# Design review: a minibinder against a bacterial retroviral aspartyl protease

The surface covered by the binder on this target, a retroviral aspartyl protease from bacteria, spanned loops rich in phenylalanine and proline, neighbouring strands, part of a helix and the C-terminal tail. The binder was an 88-residue miniprotein. All structures and binding effects described here were predicted by computation, and none was measured in a laboratory.

Target sequence: MGRIVAQITVGNFAFPEQRFECAAMVDTGASHLTLPNSWKDKLGSFPINRNETLHMANQSTIAGQVCGPVKIEIEGFEAIASEVLFIEMDEADGGYEPLLGYIPLEQSKAAVDMLGHRLVPVKHLDLK

Starting binder sequence: SMNIDGFEIDVYDMDVEVKKMSNGTVFWFFTIKPLIRNENVDEYVPAKAFVIFKEDKPGDYEAYVLRTPPQFTKLIEKATLELYEEVR

Here is the predicted structure of the unmutated complex.
Amino acid sequence: MGRIVAQITVGNFAFPEQRFECAAMVDTGASHLTLPNSWKDKLGSFPINRNETLHMANQSTIAGQVCGPVKIEIEGFEAIASEVLFIEMDEADGGYEPLLGYIPLEQSKAAVDMLGHRLVPVKHLDLK
Amino acid sequence: SMNIDGFEIDVYDMDVEVKKMSNGTVFWFFTIKPLIRNENVDEYVPAKAFVIFKEDKPGDYEAYVLRTPPQFTKLIEKATLELYEEVR
């Protein structure tokens, strides 16, 4: 998949003043909005806070922490309530690369336009 | 079972947790496994939902439905509100 970057705002419903903006790489192979552990301080404490073991494509595992509820607003889309996954991330070129996974994309009704390298609105499936 | 908007909803498995934050905000977490049926057909559709009620004071809440197919969000919100009113 070509590289697609979305601008997002992330907030903590428990402490609404704790929020930030960042760029996140669209990665439908990830489930959650995925953030570096070092960013936990930006959002404060969470009423949801559980540890998870993640199974990577190469069969390795890493530890993660799922926290929420968080408010996620992808620029151009309606804000949603979701959960965030914190993991230990490698810092590249002085920065981190957050991942925007398929759950917040589906909740936002966003589809990937691979030719345009952007997110576009999608009509969700009806109950038929 | 409940009847909401022409659907029959049977919640056979429910877990409720309550957490109070340091700023006084109370969160209610409902983990439910509803069975959903249109009243005009005999087929149930199983679903899973995680519903959060953020309560700044008693009875003053905001609800958030997570981990459910988007087409069921409004239905699940209404169903869980009835459960929340019963247990709070």

In the starting model, binder Met21, Asn23 and Phe27 gathered around the target loops carrying Ala14, Phe15 and Pro47. Binder Phe29 and Phe50 lay against target Ile48, while binder Tyr64 and Leu66 met target Ala81. Binder Gln71 reached from a helix to Leu127 in the target's tail. Each trial was made on the best design so far and compared with it.

## The target's loops and the binder's contacts around them

Trial 1 changed binder Phe27 to Asp and Lys54 to Arg, and the variant was predicted to bind far more loosely than the starting design. Phe27 had rested against target Ala14, Pro47 and Pro69, and Lys54 had hydrogen-bonded to the backbone of target Phe13. The variant could not be placed reliably on the target. A carboxylate is costly to bury among nonpolar groups, which makes Asp27 a plausible cause, although the mutations were not separated.

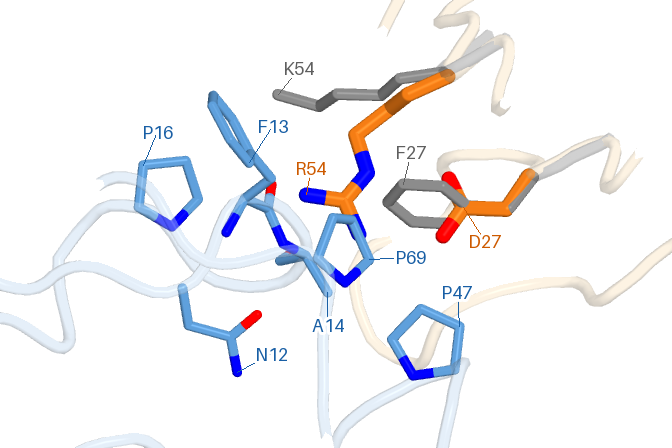
Binder Phe27 to Asp and Lys54 to Arg, laid onto the earlier pose near target Phe13, Ala14, Pro47 and Pro69, with old side chains gray, new ones orange and target residues blue. Dashes in these pictures mark polar contacts in a single prediction; a bond that most other predictions lack is treated as absent in the text.

Trial 2 changed binder Met21 to Leu and Val65 to Leu, and predicted binding fell sharply. Met21 had lain across target Ala14, Phe15 and Pro47, whereas Val65 had made no lasting contact. No dependable arrangement of the complex emerged. Branched leucine may have fitted the loops less well than the longer, flexible methionine, but extra bulk at position 65 could also have disturbed the binder.

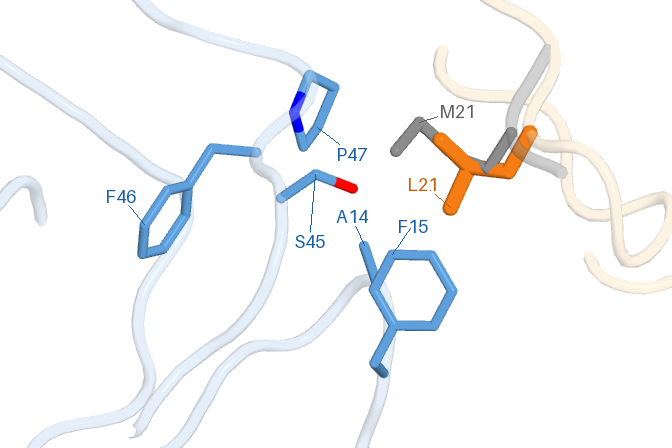
Binder Met21 to Leu, laid onto the earlier pose beside target Ala14, Phe15 and Pro47.

Trial 3 changed binder Met21 to Trp and Gln71 to Leu, which, according to the structural model, decreased binding. Trp21 kept methionine's partners and added target Ser45 and Phe46, while Leu71 touched target Leu125 as well as Leu127. Binder Pro70 gained contact with target Glu106, but binder Phe27 lost target Pro69. The large indole may have reached farther at the expense of its neighbour's fit.

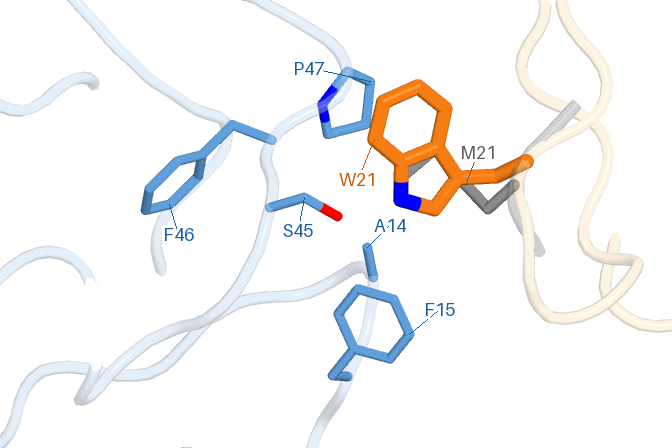
Binder Met21 to Trp beside target Ala14, Phe15, Ser45, Phe46 and Pro47.

Trial 4 combined binder Met21 to Leu with Gln71 to Tyr, and the variant was predicted to perform worse than the starting design. Tyr71 stayed against target Leu127, but the binder shifted and Leu21 only grazed target Ala14 and Pro16. Binder Lys19 lost its packing and backbone hydrogen bond with target Pro47, and binder Asn23 lost its bond to target Ala14. A new contact between binder Phe29 and target Pro69 apparently did not compensate.

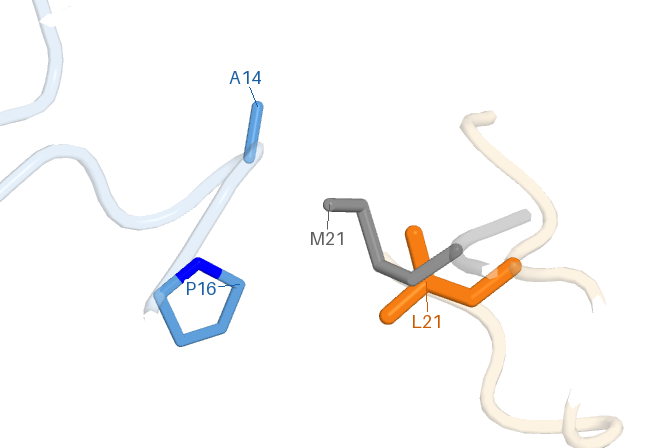
Binder Met21 to Leu near target Ala14 and Pro16, with the old binder laid onto the new pose.

Trial 5 changed binder Met21 to Asn and Gln71 to Phe, and binding was expected to be much looser. The model settled on no trustworthy placement. Short, polar asparagine would probably cover target Ala14, Phe15 and Pro47 poorly, though the new ring at position 71, where glutamine had met target Leu127, may have contributed.

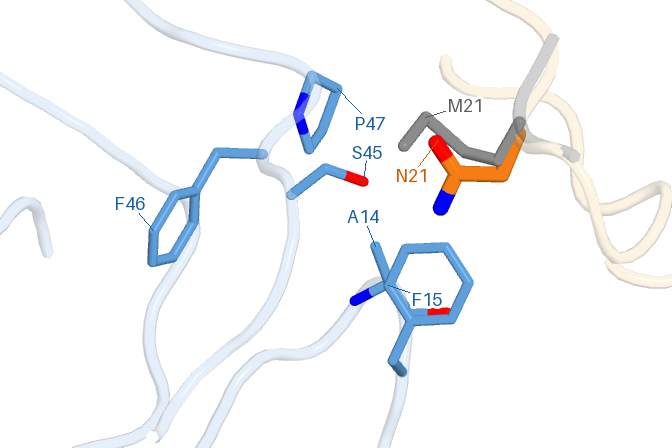
Binder Met21 to Asn, laid onto the earlier pose beside target Ala14, Phe15 and Pro47.

Trial 6 changed binder Ser22 to Asn and Leu66 to Ile, and predicted binding stayed about level. Position 22 gave up a faint contact with target Phe15. Ile66 covered target Ala81 and Ser82 as leucine had, and its backbone formed a hydrogen bond to target Gln107. Binder Lys54 traded its hydrogen bond to target Phe13 for packing there. These modest exchanges were not carried forward.

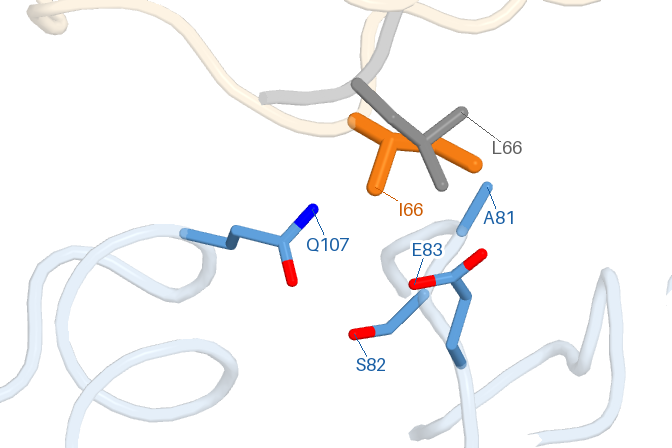
Binder Leu66 to Ile beside target Ala81, Ser82, Glu83 and Gln107.

Trial 7 changed binder Asn23 to Asp and Phe72 to Val, which greatly decreased modelled binding. Asn23 had touched target Phe15 and hydrogen-bonded to the backbone of target Ala14, while Phe72 had only brushed target Leu127. The variant's position on the target was uncertain. Aspartate lacks the amide that lets asparagine donate a hydrogen bond, a possible explanation, but valine also suits helices poorly. The starting design remained the best design so far.

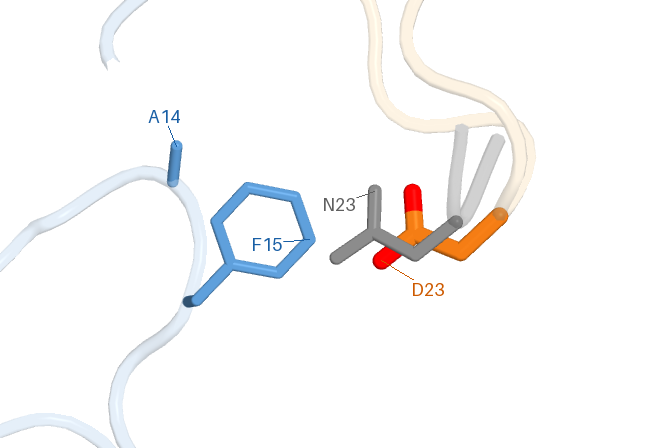
Binder Asn23 to Asp, laid onto the earlier pose near target Ala14 and Phe15.

## The binder's strands and the target surface near Pro69 and Ala81

Trial 8 changed binder Met14 to Val and Pro34 to Val, and the variant was predicted to perform better against the target. Neither position held a steady contact before or after, so the contacts did not explain the gain. Valine favors strands, and replacing proline restores a backbone hydrogen-bond donor, so the sheet may have become more regular. Both mutations were carried forward.

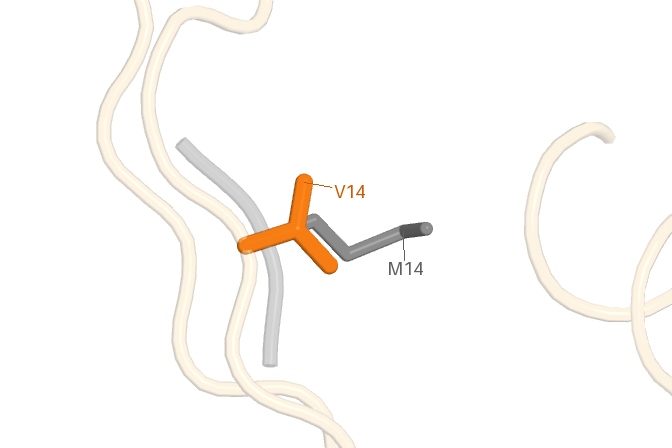
Binder Met14 to Val, with no target residue close enough to be drawn.

Trial 9 changed binder Trp28 to Tyr and Leu66 to Ile, and predicted binding was looser than for the best design so far. Ile66 retained target Ala81 and Ser82, and neither residue at position 28 engaged the target, leaving no explanation in the contacts. Since Ile66 had been tolerated in trial 6, lost internal support from Trp28 was a reasonable suspicion, although the background and partner mutation differed.

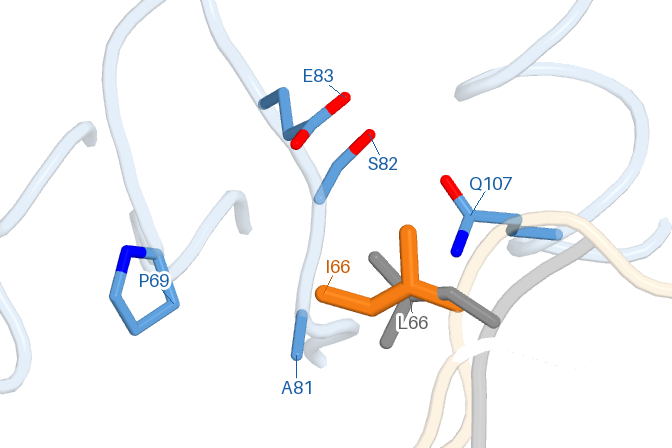
Binder Leu66 to Ile near target Pro69, Ala81, Ser82 and Gln107.

Trial 10 changed binder Pro46 to Thr and Glu62 to Asp, and predicted binding rose substantially. Neither position contacted the target steadily in either form, yet the interface rearranged. Binder Phe50 moved from target Ile48 to Phe13 and Pro69, and binder Phe29 also gained Pro69. Binder Ile52 left target Pro69, and binder Lys54 lost its hydrogen bond to target Phe13. Replacing another strand proline may have let the sheet seat its aromatic rings better on this nonpolar surface, but Asp62 could have shared the credit. Both mutations joined the best design so far.

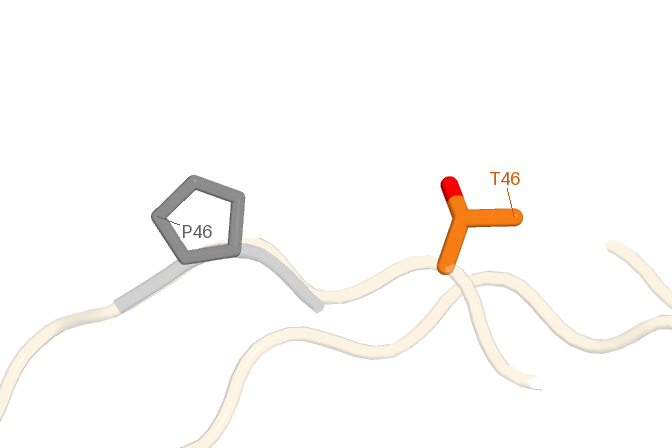
Binder Pro46 to Thr, with the old binder laid onto the new pose and no target residue close enough to be drawn.

## Target Phe13 and the C-terminal tail

Trial 11 changed binder Phe27 to Tyr and Ile52 to Ala, which left modelled binding essentially unaffected. Tyr27 preserved the ring's contacts with target Phe13, Ala14, Pro47 and Pro69 and added a hydrogen bond to the Ala14 backbone. The small Ala52 scarcely reached target Phe13, which isoleucine had covered. Among other shifts, binder Met21 lost target Ala14 and Phe46, and binder Lys48 approached the similarly charged target Arg50. Gains and losses may have cancelled, and neither mutation was kept.

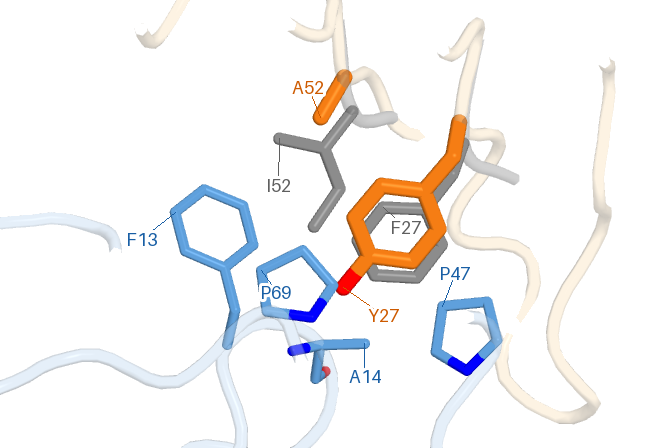
Binder Phe27 to Tyr and Ile52 to Ala beside target Phe13, Ala14, Pro47 and Pro69.

Trial 12 changed binder Phe7 to Tyr and Tyr64 to Ile, and the variant was predicted to perform on par with the best design so far. Tyr7 stayed on target Leu127 and additionally reached target Lys128, hydrogen-bonding to its backbone. Ile64 kept target Phe13 but lost Ala81. The extra hold on the tail brought no net benefit in this pairing, which was set aside.

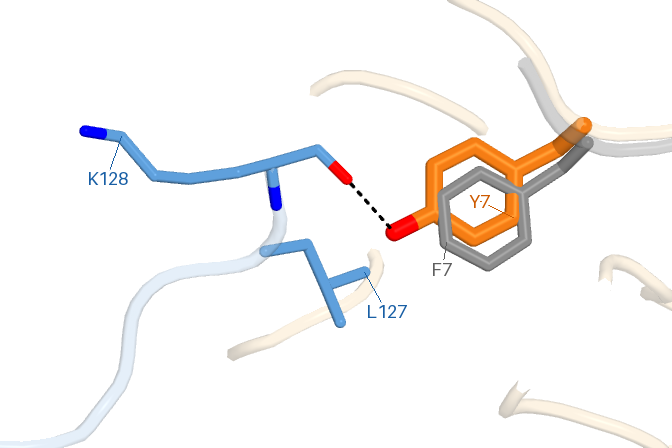
Binder Phe7 to Tyr beside target Leu127 and Lys128.

Trial 13 changed binder Thr31 to Asp and Val41 to Ile, and binding was expected to be about as tight as before. Position 31 had no consistent target partner, and either side chain at position 41 merely skimmed target Lys128. The new charge was probably tolerated because it lay outside the packed interface. The best design so far was unchanged.

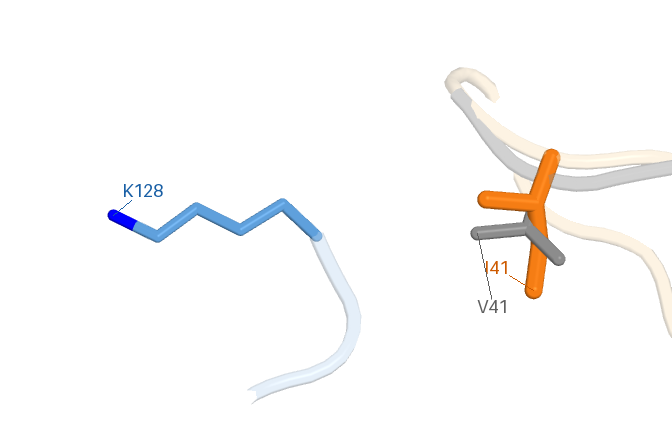
Binder Val41 to Ile near target Lys128.

Trial 14 changed binder Val34 to Ala and Tyr64 to His, and predicted binding held roughly steady. Position 34 still made no regular contact, while His64 kept target Phe13 and lost Ala81, as isoleucine had. This suggested that neither valine specifically at position 34 nor tyrosine's reach to target Ala81 was essential. Neither mutation was adopted.

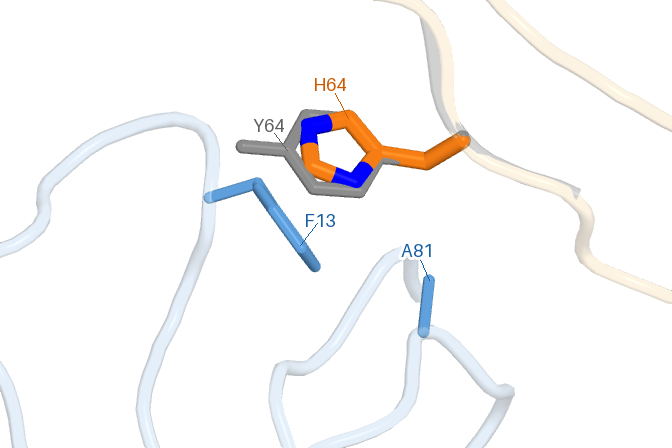
Binder Tyr64 to His beside target Phe13 and Ala81.

## The surface between target Ala14 and Pro47

Trial 15 changed binder Phe27 to Tyr and Ile52 to Pro, and the structural model showed little change in binding. Tyr27 again kept the ring's packing and bonded to the backbone of target Ala14, while Pro52 still touched target Phe13. Binder Thr25 also bonded to target Ala14, but binder Met21 exchanged target Ala14 and Phe15 for Ser45, and binder Tyr64 lost target Ala81. The pair was not kept, though it suggested that a strand proline was not harmful everywhere.

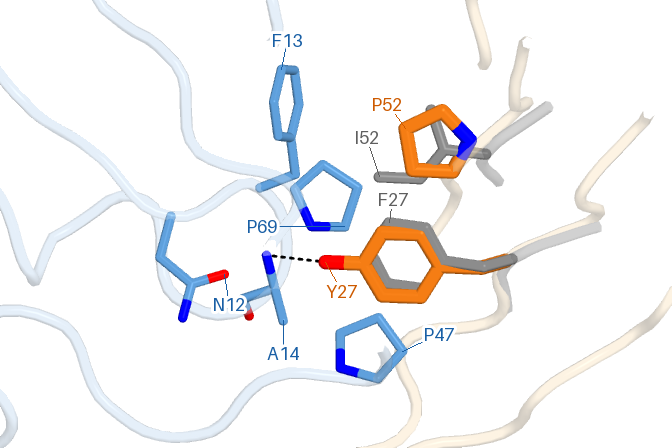
Binder Phe27 to Tyr and Ile52 to Pro beside target Phe13, Ala14, Pro47 and Pro69.

Trial 16 changed binder Lys19 to Val and Met21 to Leu, and the variant's predicted performance about matched the best design so far, which stayed in place. Val19 touched target Pro47 as lysine had. Leu21 retained target Ala14 but lost Phe15, Phe46 and Pro47. Leucine had accompanied declines in trials 2 and 4, so either the partner mutations mattered or the rearranged interface depended less on position 21.

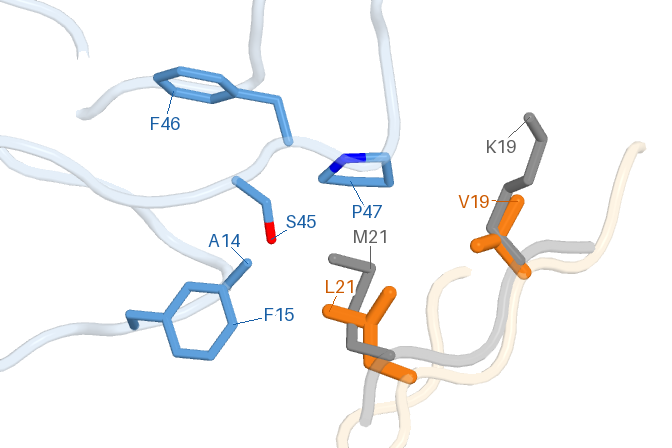
Binder Met21 to Leu and Lys19 to Val near target Ala14, Phe15, Phe46 and Pro47.

## The interface as a whole

The best design overall came from trial 10 and carried Met14 to Val, Pro34 to Val, Pro46 to Thr and Glu62 to Asp. It was predicted to bind far better than the start, with a confidently modelled interface, although none of these mutated residues steadily touched the target.

Final binder sequence: SMNIDGFEIDVYDVDVEVKKMSNGTVFWFFTIKVLIRNENVDEYVTAKAFVIFKEDKPGDYDAYVLRTPPQFTKLIEKATLELYEEVR

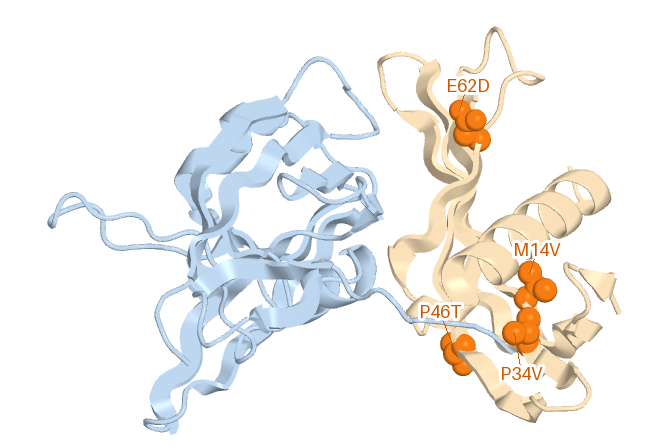
The whole final complex, with the target pale blue, the binder pale orange and side chains that differ from the start as orange spheres.

The predictions favored a sheet presenting aromatic rings at binder positions 27, 29 and 50 to the nonpolar surface around target Phe13, Pro47 and Pro69, with phenylalanine or tyrosine at 27. Beside these, they favored flexible, hydrophobic Met21 across the loops and the Asn23 amide at the backbone of target Ala14. An aliphatic side chain at binder position 66 covered target Ala81 and Ser82, while binder Phe7, Gln71, Phe72 and Leu75 surrounded target Leu127. Binder positions 19, 52 and 64 accepted other side chains.

Because every trial paired mutations, the cautions remained inferences. The predictions argued against aspartate at binder position 23 or 27, asparagine or tryptophan at 21, and shrinking Trp28 or Phe72, and they gave no support to hydrophobic replacements for Gln71. Added hydrogen bonds brought no clear net gain. Both predicted improvements included replacing a strand proline away from the target, so the predictions favored preserving the hydrophobic face while refining the strands that hold it in place.